Biochemist: The target is FabZ, the 3-hydroxyacyl-[acyl-carrier-protein] dehydratase of a BD1-7 clade bacterium.

Its sequence is MPTPLQCEKQDNKVRADIAITDDLLYFPGHFPGQPILPGFAMIDWVMQLAQSHFELPLEAFEPMQMEVVKFKNVVQPGITITLDVEYRNERVYYVISSDQGEHCSGRILVNQTDT

Our starting minibinder is SEEERRKLRKKVVKIAKKYGVEDPEPEDFLKMVQELLKEAKNMSPREKLIFYDIADQYVFLNQ

Structure prediction before any mutation:
């Protein structure tokens, strides 16, 4: 995950602004043509933010249950996206947006015990 | 590299085929997403981006 331009936490919510630059997406091994930021990468970053800010260890996501996943407008280089992440009721809620609208949203059930 | 991309594509395809890429049930779609994220857990940041880029094509096709 790139270093956010801003990252603010309030109670059970965190908001991070991340610049999506050309050098993040243009590298040997990326797809030919105009690159996009994969939706899966944004979910990975959501999980990293949640682990860092809500005291959720990696084990809280093993297992995890994706209850909702929505991919919307693609993210191309040259924009700044906002990750809005909330932890409540054993769930990580997220919305990823920019001035172009919503890009990705969803809900992850965490802290599932196998006992 | 093209070799690295081909290796990672095989991993994505193996998981995607498990859940019926062309017409998955809604629960199978969510399970596929979960398994793809789990597979990438220990990959380097570069490998993750390549893997996720391939996976996104499969998800976009079925959405």

What is the site like?

Structural biologist: The binder's second and third helices cover a hydrophobic patch around target Phe40, bordered by a strand running through Val69 and Phe71 and by acidic Asp44 and Glu62. All structures and binding outcomes here are computed from modeled complexes, not measured.

Biochemist: Is the binder mutant Leu30→Asp/Asp53→Glu/Val59→Ala predicted to improve on the start?

Structural biologist: No, it is a large step backward, with no reliable binding mode. Originally, Leu30 lies along target Met66 through Val69, Asp53 meets target Phe31, and Val59 touches target Phe40 and Phe71. No single mutation can be blamed.

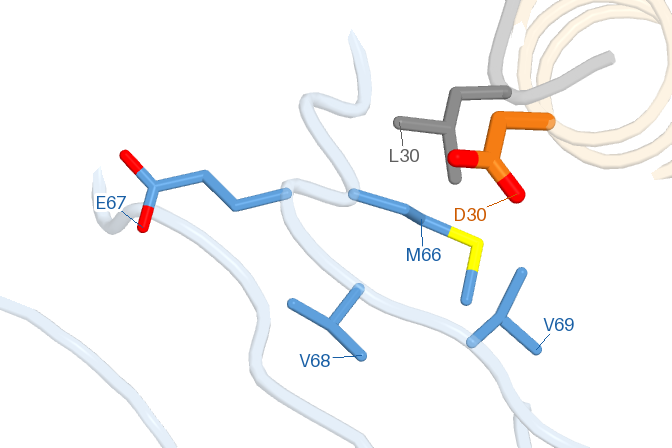
Leu30→Asp beside target Met66 through Val69, with the old side chain gray, the new one orange and target residues blue. Throughout, dashed lines are the polar contacts of just the one model drawn; only those that persist from model to model count as bonds in the text.

Biochemist: Is Leu49→Phe/Tyr52→Phe/Ile54→Leu harmful or helpful in the model?

Structural biologist: Neither; roughly neutral. Phe49 extends leucine's contact with target Phe27 to Leu25, Leu37, Pro38 and Ala41. Phe52 keeps tyrosine's packing but cannot hydrogen-bond to target Asp44, and position 54 stays off the interface. Gains and losses may cancel, and the start remains the running best.

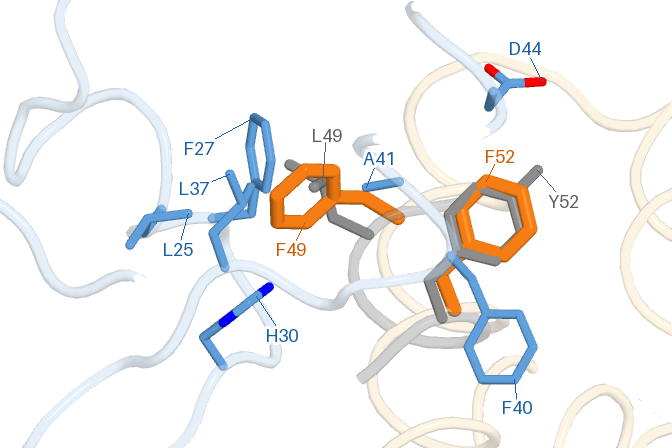
Leu49→Phe and Tyr52→Phe near target Phe27, Phe40 and Asp44.

Biochemist: For predicted binding, is Val33→Tyr/Gln57→Ile/Val59→Trp an improvement or a regression?

Structural biologist: A severe regression, leaving no credible complex. Both valines rest against target Phe40, and Gln57 touches target Phe31. Large rings may not fit where the valines sit, though none of these changes is isolated.

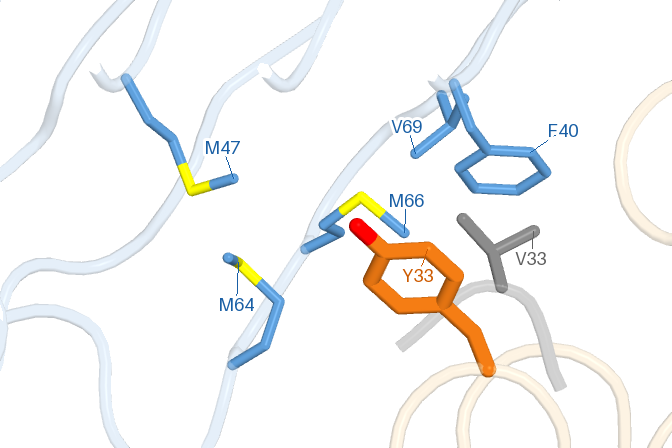
Val33→Tyr near target Phe40, Met66 and Val69.

Biochemist: Is Leu30→Asp alone expected to beat the running best?

Structural biologist: No, it is roughly equal and is not kept. Aspartate still touches target Met66 and Glu67, but trades packing against Val68 and Val69 for hydrogen bonds to their backbone, which plausibly compensate. By itself, then, it cannot explain the first mutant's collapse.

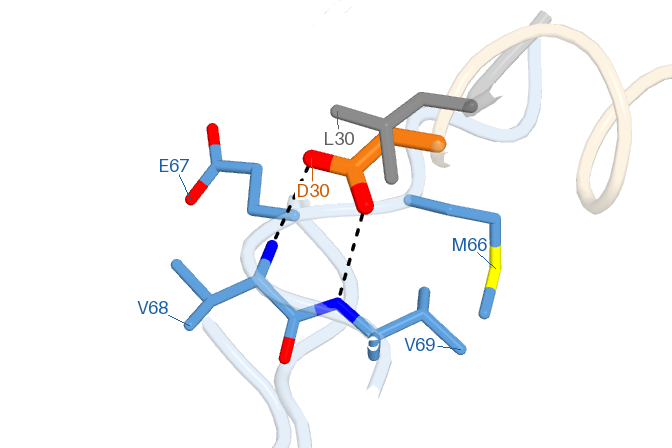
Leu30→Asp alongside target Met66, Glu67, Val68 and Val69.

Biochemist: Does the model find Lys41→Met/Lys48→Val/Gln63→Glu harmful or helpful?

Structural biologist: Very harmful, with no dependable placement. Lys41 and Lys48 form salt bridges with target Glu62 and Asp44, and Gln63 touches target Phe71. Removing those positive charges while adding a negative one probably suits this acidic border poorly.

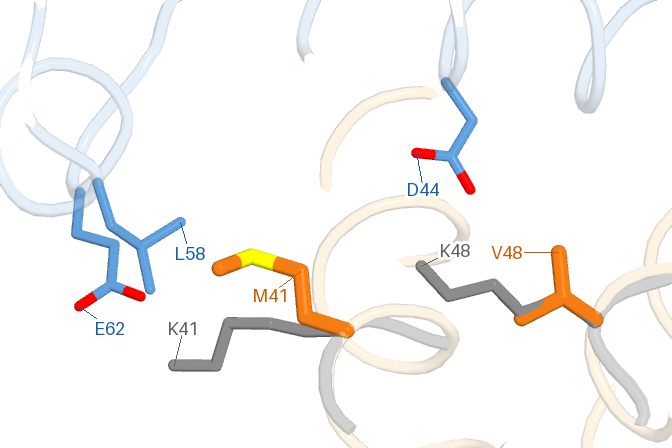
Lys41→Met and Lys48→Val, laid onto the earlier pose, near target Asp44, Leu58 and Glu62.

Biochemist: Is Tyr52→Arg a predicted improvement or regression?

Structural biologist: A large regression; the binder has no convincing position. Tyrosine lies against target Pro38, Phe40 and Ala41 and hydrogen-bonds to Asp44. Since the mutant containing Phe52 holds level, the ring seems to matter more than the hydroxyl.

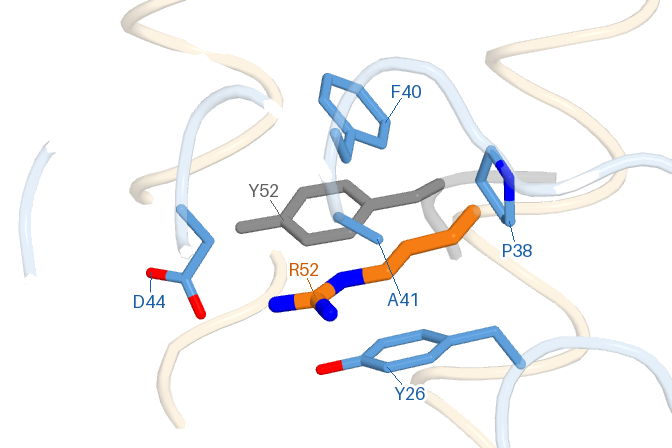
Tyr52→Arg among target Pro38, Phe40, Ala41 and Asp44.

Biochemist: Is Gln34→Ser predicted to be an improvement?

Structural biologist: Yes, and it becomes the running best. Glutamine hydrogen-bonds to the backbone of target Met64 and Met66 and touches Gln65. Serine keeps only the Met66 bond, while binder Lys38 takes over at Met64. The smaller residue may let the helix settle more comfortably.

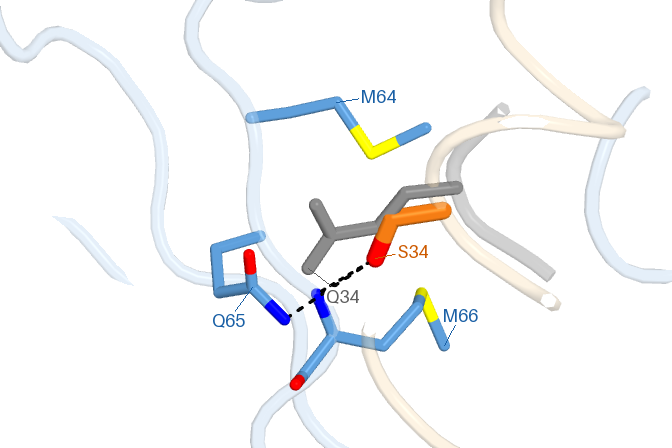
Gln34→Ser beside target Met64, Gln65 and Met66.

Biochemist: Should we expect Leu37→Tyr to harm or help?

Structural biologist: To harm. Leucine nestles among target Phe40, Ile43, Met47, Met64 and Met66. Tyrosine keeps these, reaches Asp44 and hydrogen-bonds to the Phe40 backbone, but binder Lys38 loses Met64. Despite its added contacts, the ring may be too bulky.

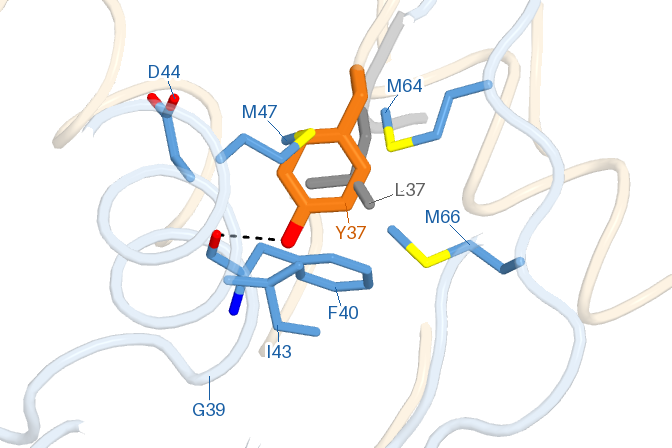
Leu37→Tyr among target Phe40, Ile43, Asp44, Met47, Met64 and Met66.

Biochemist: And Leu37→Lys, a computed improvement or regression?

Structural biologist: A steep regression, without a trustworthy pose. It would put a charge in leucine's hydrophobic pocket, where shedding water is likely to be costly.

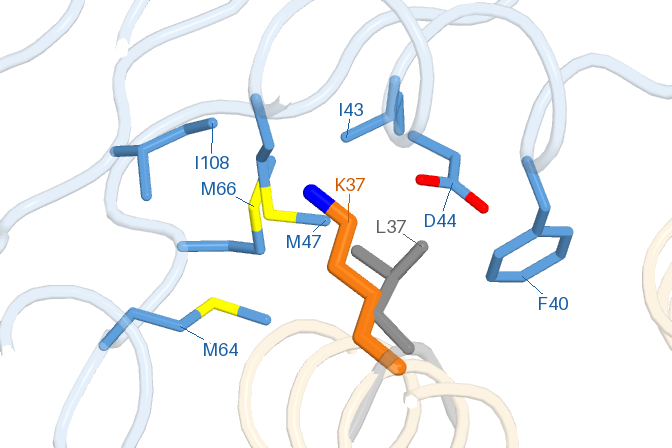
Leu37→Lys, laid onto the earlier pose, near target Phe40, Ile43, Met64 and Met66.

Biochemist: Does Lys41→Arg/Phe60→Arg/Leu61→Glu improve predicted binding?

Structural biologist: Yes, and all three carry forward. Arg41 retains the salt bridge to target Glu62, adding contact with Leu58 and a hydrogen bond to the Phe61 backbone. Position 60 trades target Phe71 for Val74 and a bond to the Lys72 backbone. Position 61 makes no lasting contact either way. Arginine's reach may help, but the credit cannot be divided.

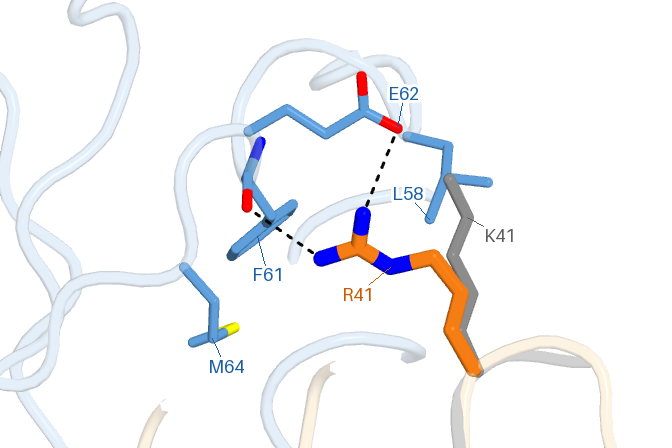
Lys41→Arg near target Leu58, Phe61 and Glu62.

Biochemist: Is Leu37→Asn harmful or helpful to the modeled complex?

Structural biologist: Strongly harmful. Asparagine retains target Met66 but loses Phe40, Ile43 and Met64. It is probably too short and polar to fill the pocket.

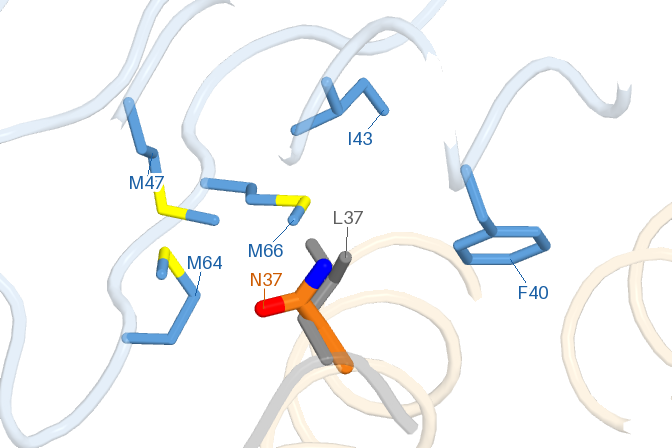
Leu37→Asn near target Phe40, Ile43, Met64 and Met66.

Biochemist: Does Leu30→Glu/Arg41→Lys/Lys48→Leu come out as an improvement or a regression?

Structural biologist: A large predicted regression, with no well-defined complex. It replaces the leucine on the target strand, the arginine reaching target Leu58 and Phe61, and the lysine paired with target Asp44. Both mutants lacking Lys48 fare badly, though each carries other changes.

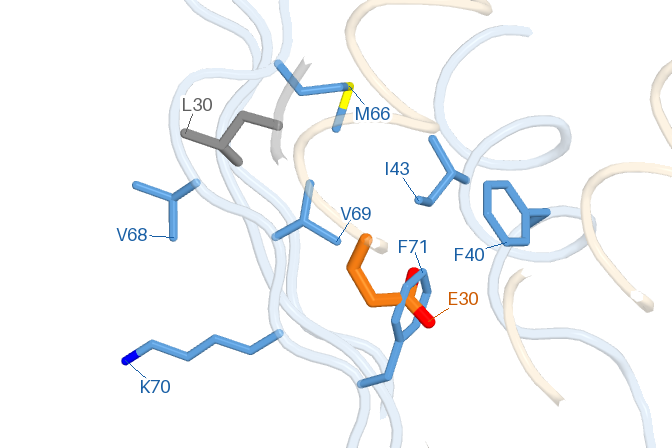
Leu30→Glu, laid onto the earlier pose, near target Met66, Val68 and Val69.

Biochemist: Is Leu37→Phe/Arg41→Leu/Ala55→Ile expected to improve on the running best?

Structural biologist: No, it is a step backward. Phe37 adds target Met47 to leucine's contacts, and Ile55 touches target Phe40 as alanine does. Leu41 meets target Phe61, Glu62 and Met64 but forfeits the salt bridge. Crowding or the lost charge could be responsible.

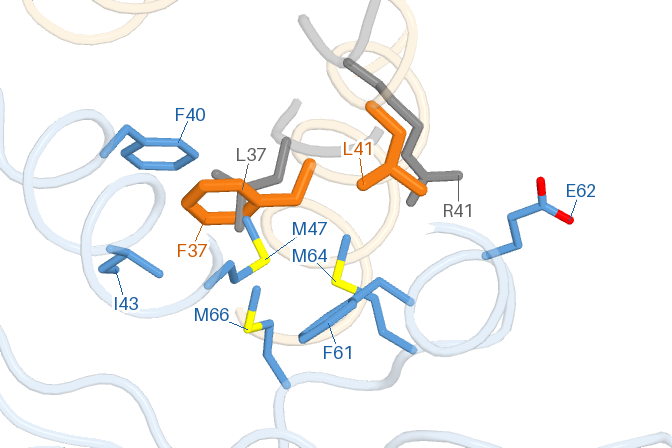
Leu37→Phe and Arg41→Leu near target Phe40, Met47, Glu62 and Met64.

Biochemist: Is Ser1→Gly/Lys38→Gln/Val59→Ala predicted to harm or help?

Structural biologist: To help, making it the new running best. Lys38 by now only grazes target Met64, whereas Gln38 rests against it and hydrogen-bonds to its backbone. Ala59 keeps valine's contacts with target Phe40 and Phe71, and binder Arg60 and Gln63 now engage Phe71, perhaps because alanine leaves room. Position 1 stays marginal. The gain belongs to the set.

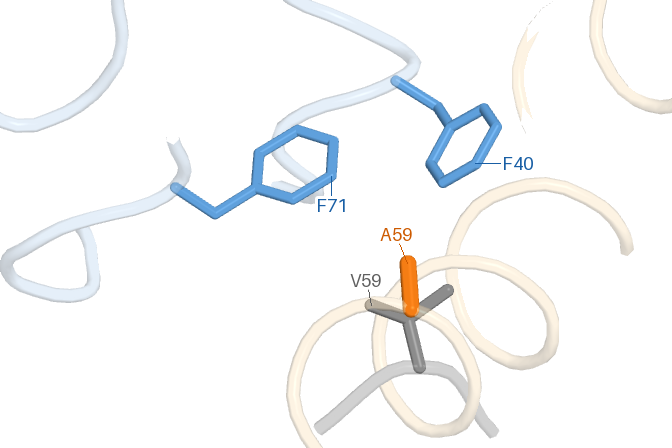
Val59→Ala beside target Phe40 and Phe71.

Biochemist: In predicted binding, is Arg9→Ala/Leu30→Asp/Asp53→Glu an improvement or a regression?

Structural biologist: Neither; it performs on par and is not kept. Asp30 again bonds to the backbone of target Val68 and Val69, while binder Gln38 loses Met64. Position 9 is off the interface, and position 53 only brushes the target. All the first mutant's changes are now present and tolerated, so the rest of the binder seems to matter.

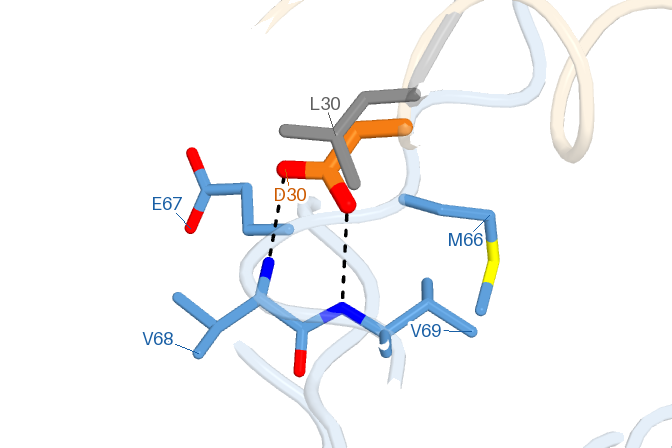
Leu30→Asp against target Met66 through Val69.

Biochemist: Is Gly1→Ala/Arg41→Leu/Arg46→Asn a predicted improvement?

Structural biologist: No, a step backward. Ala1 gains contact with target Pro28, but Asn46 loses arginine's packing and backbone hydrogen bond there. Leu41 touches target Glu62 without a salt bridge and loses Leu58. Either arginine's loss could explain it.

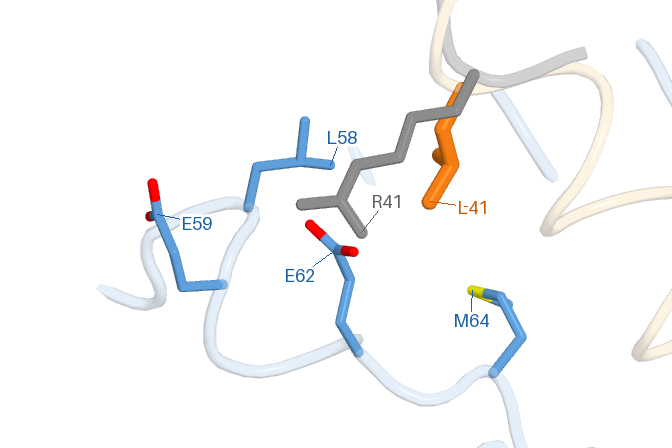
Arg41→Leu near target Leu58, Glu62 and Met64.

Biochemist: Which design is best overall?

Structural biologist: The one carrying Ser1→Gly/Gln34→Ser/Lys38→Gln/Lys41→Arg/Val59→Ala/Phe60→Arg/Leu61→Glu. It is predicted to bind far better than the start, with a confidently modeled interface.

Its sequence is GEEERRKLRKKVVKIAKKYGVEDPEPEDFLKMVSELLQEARNMSPREKLIFYDIADQYARENQ

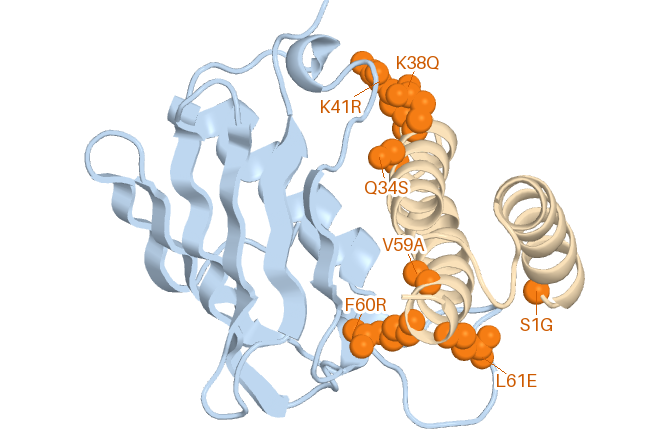
The final complex, with the target pale blue, the binder pale orange and side chains that differ from the start as orange spheres.

Biochemist: So what does this target want from a binder?

Structural biologist: The predictions favor a hydrophobic core around target Phe40, with leucine at binder position 37, an aromatic ring at 52 and compact residues at 33 and 59. Around it, they favor polar groups that reach the target's backbone: Ser34 to Met66, Gln38 to Met64, Arg46 to Pro28, and Arg60 and Gln63 to Lys72 and Phe71. Positive charges at binder 41 and 48 complement target Glu62 and Asp44, while position 30 accepts leucine or aspartate. Of the retained mutations, only Ser34 shows its benefit alone.

The models argue against charged, polar or bulkier residues at 37 and arginine at 52. Less certainly, because the changes come in groups, they disfavor large rings at 33 and 59 and removing the positive charges at 41, 46 and 48.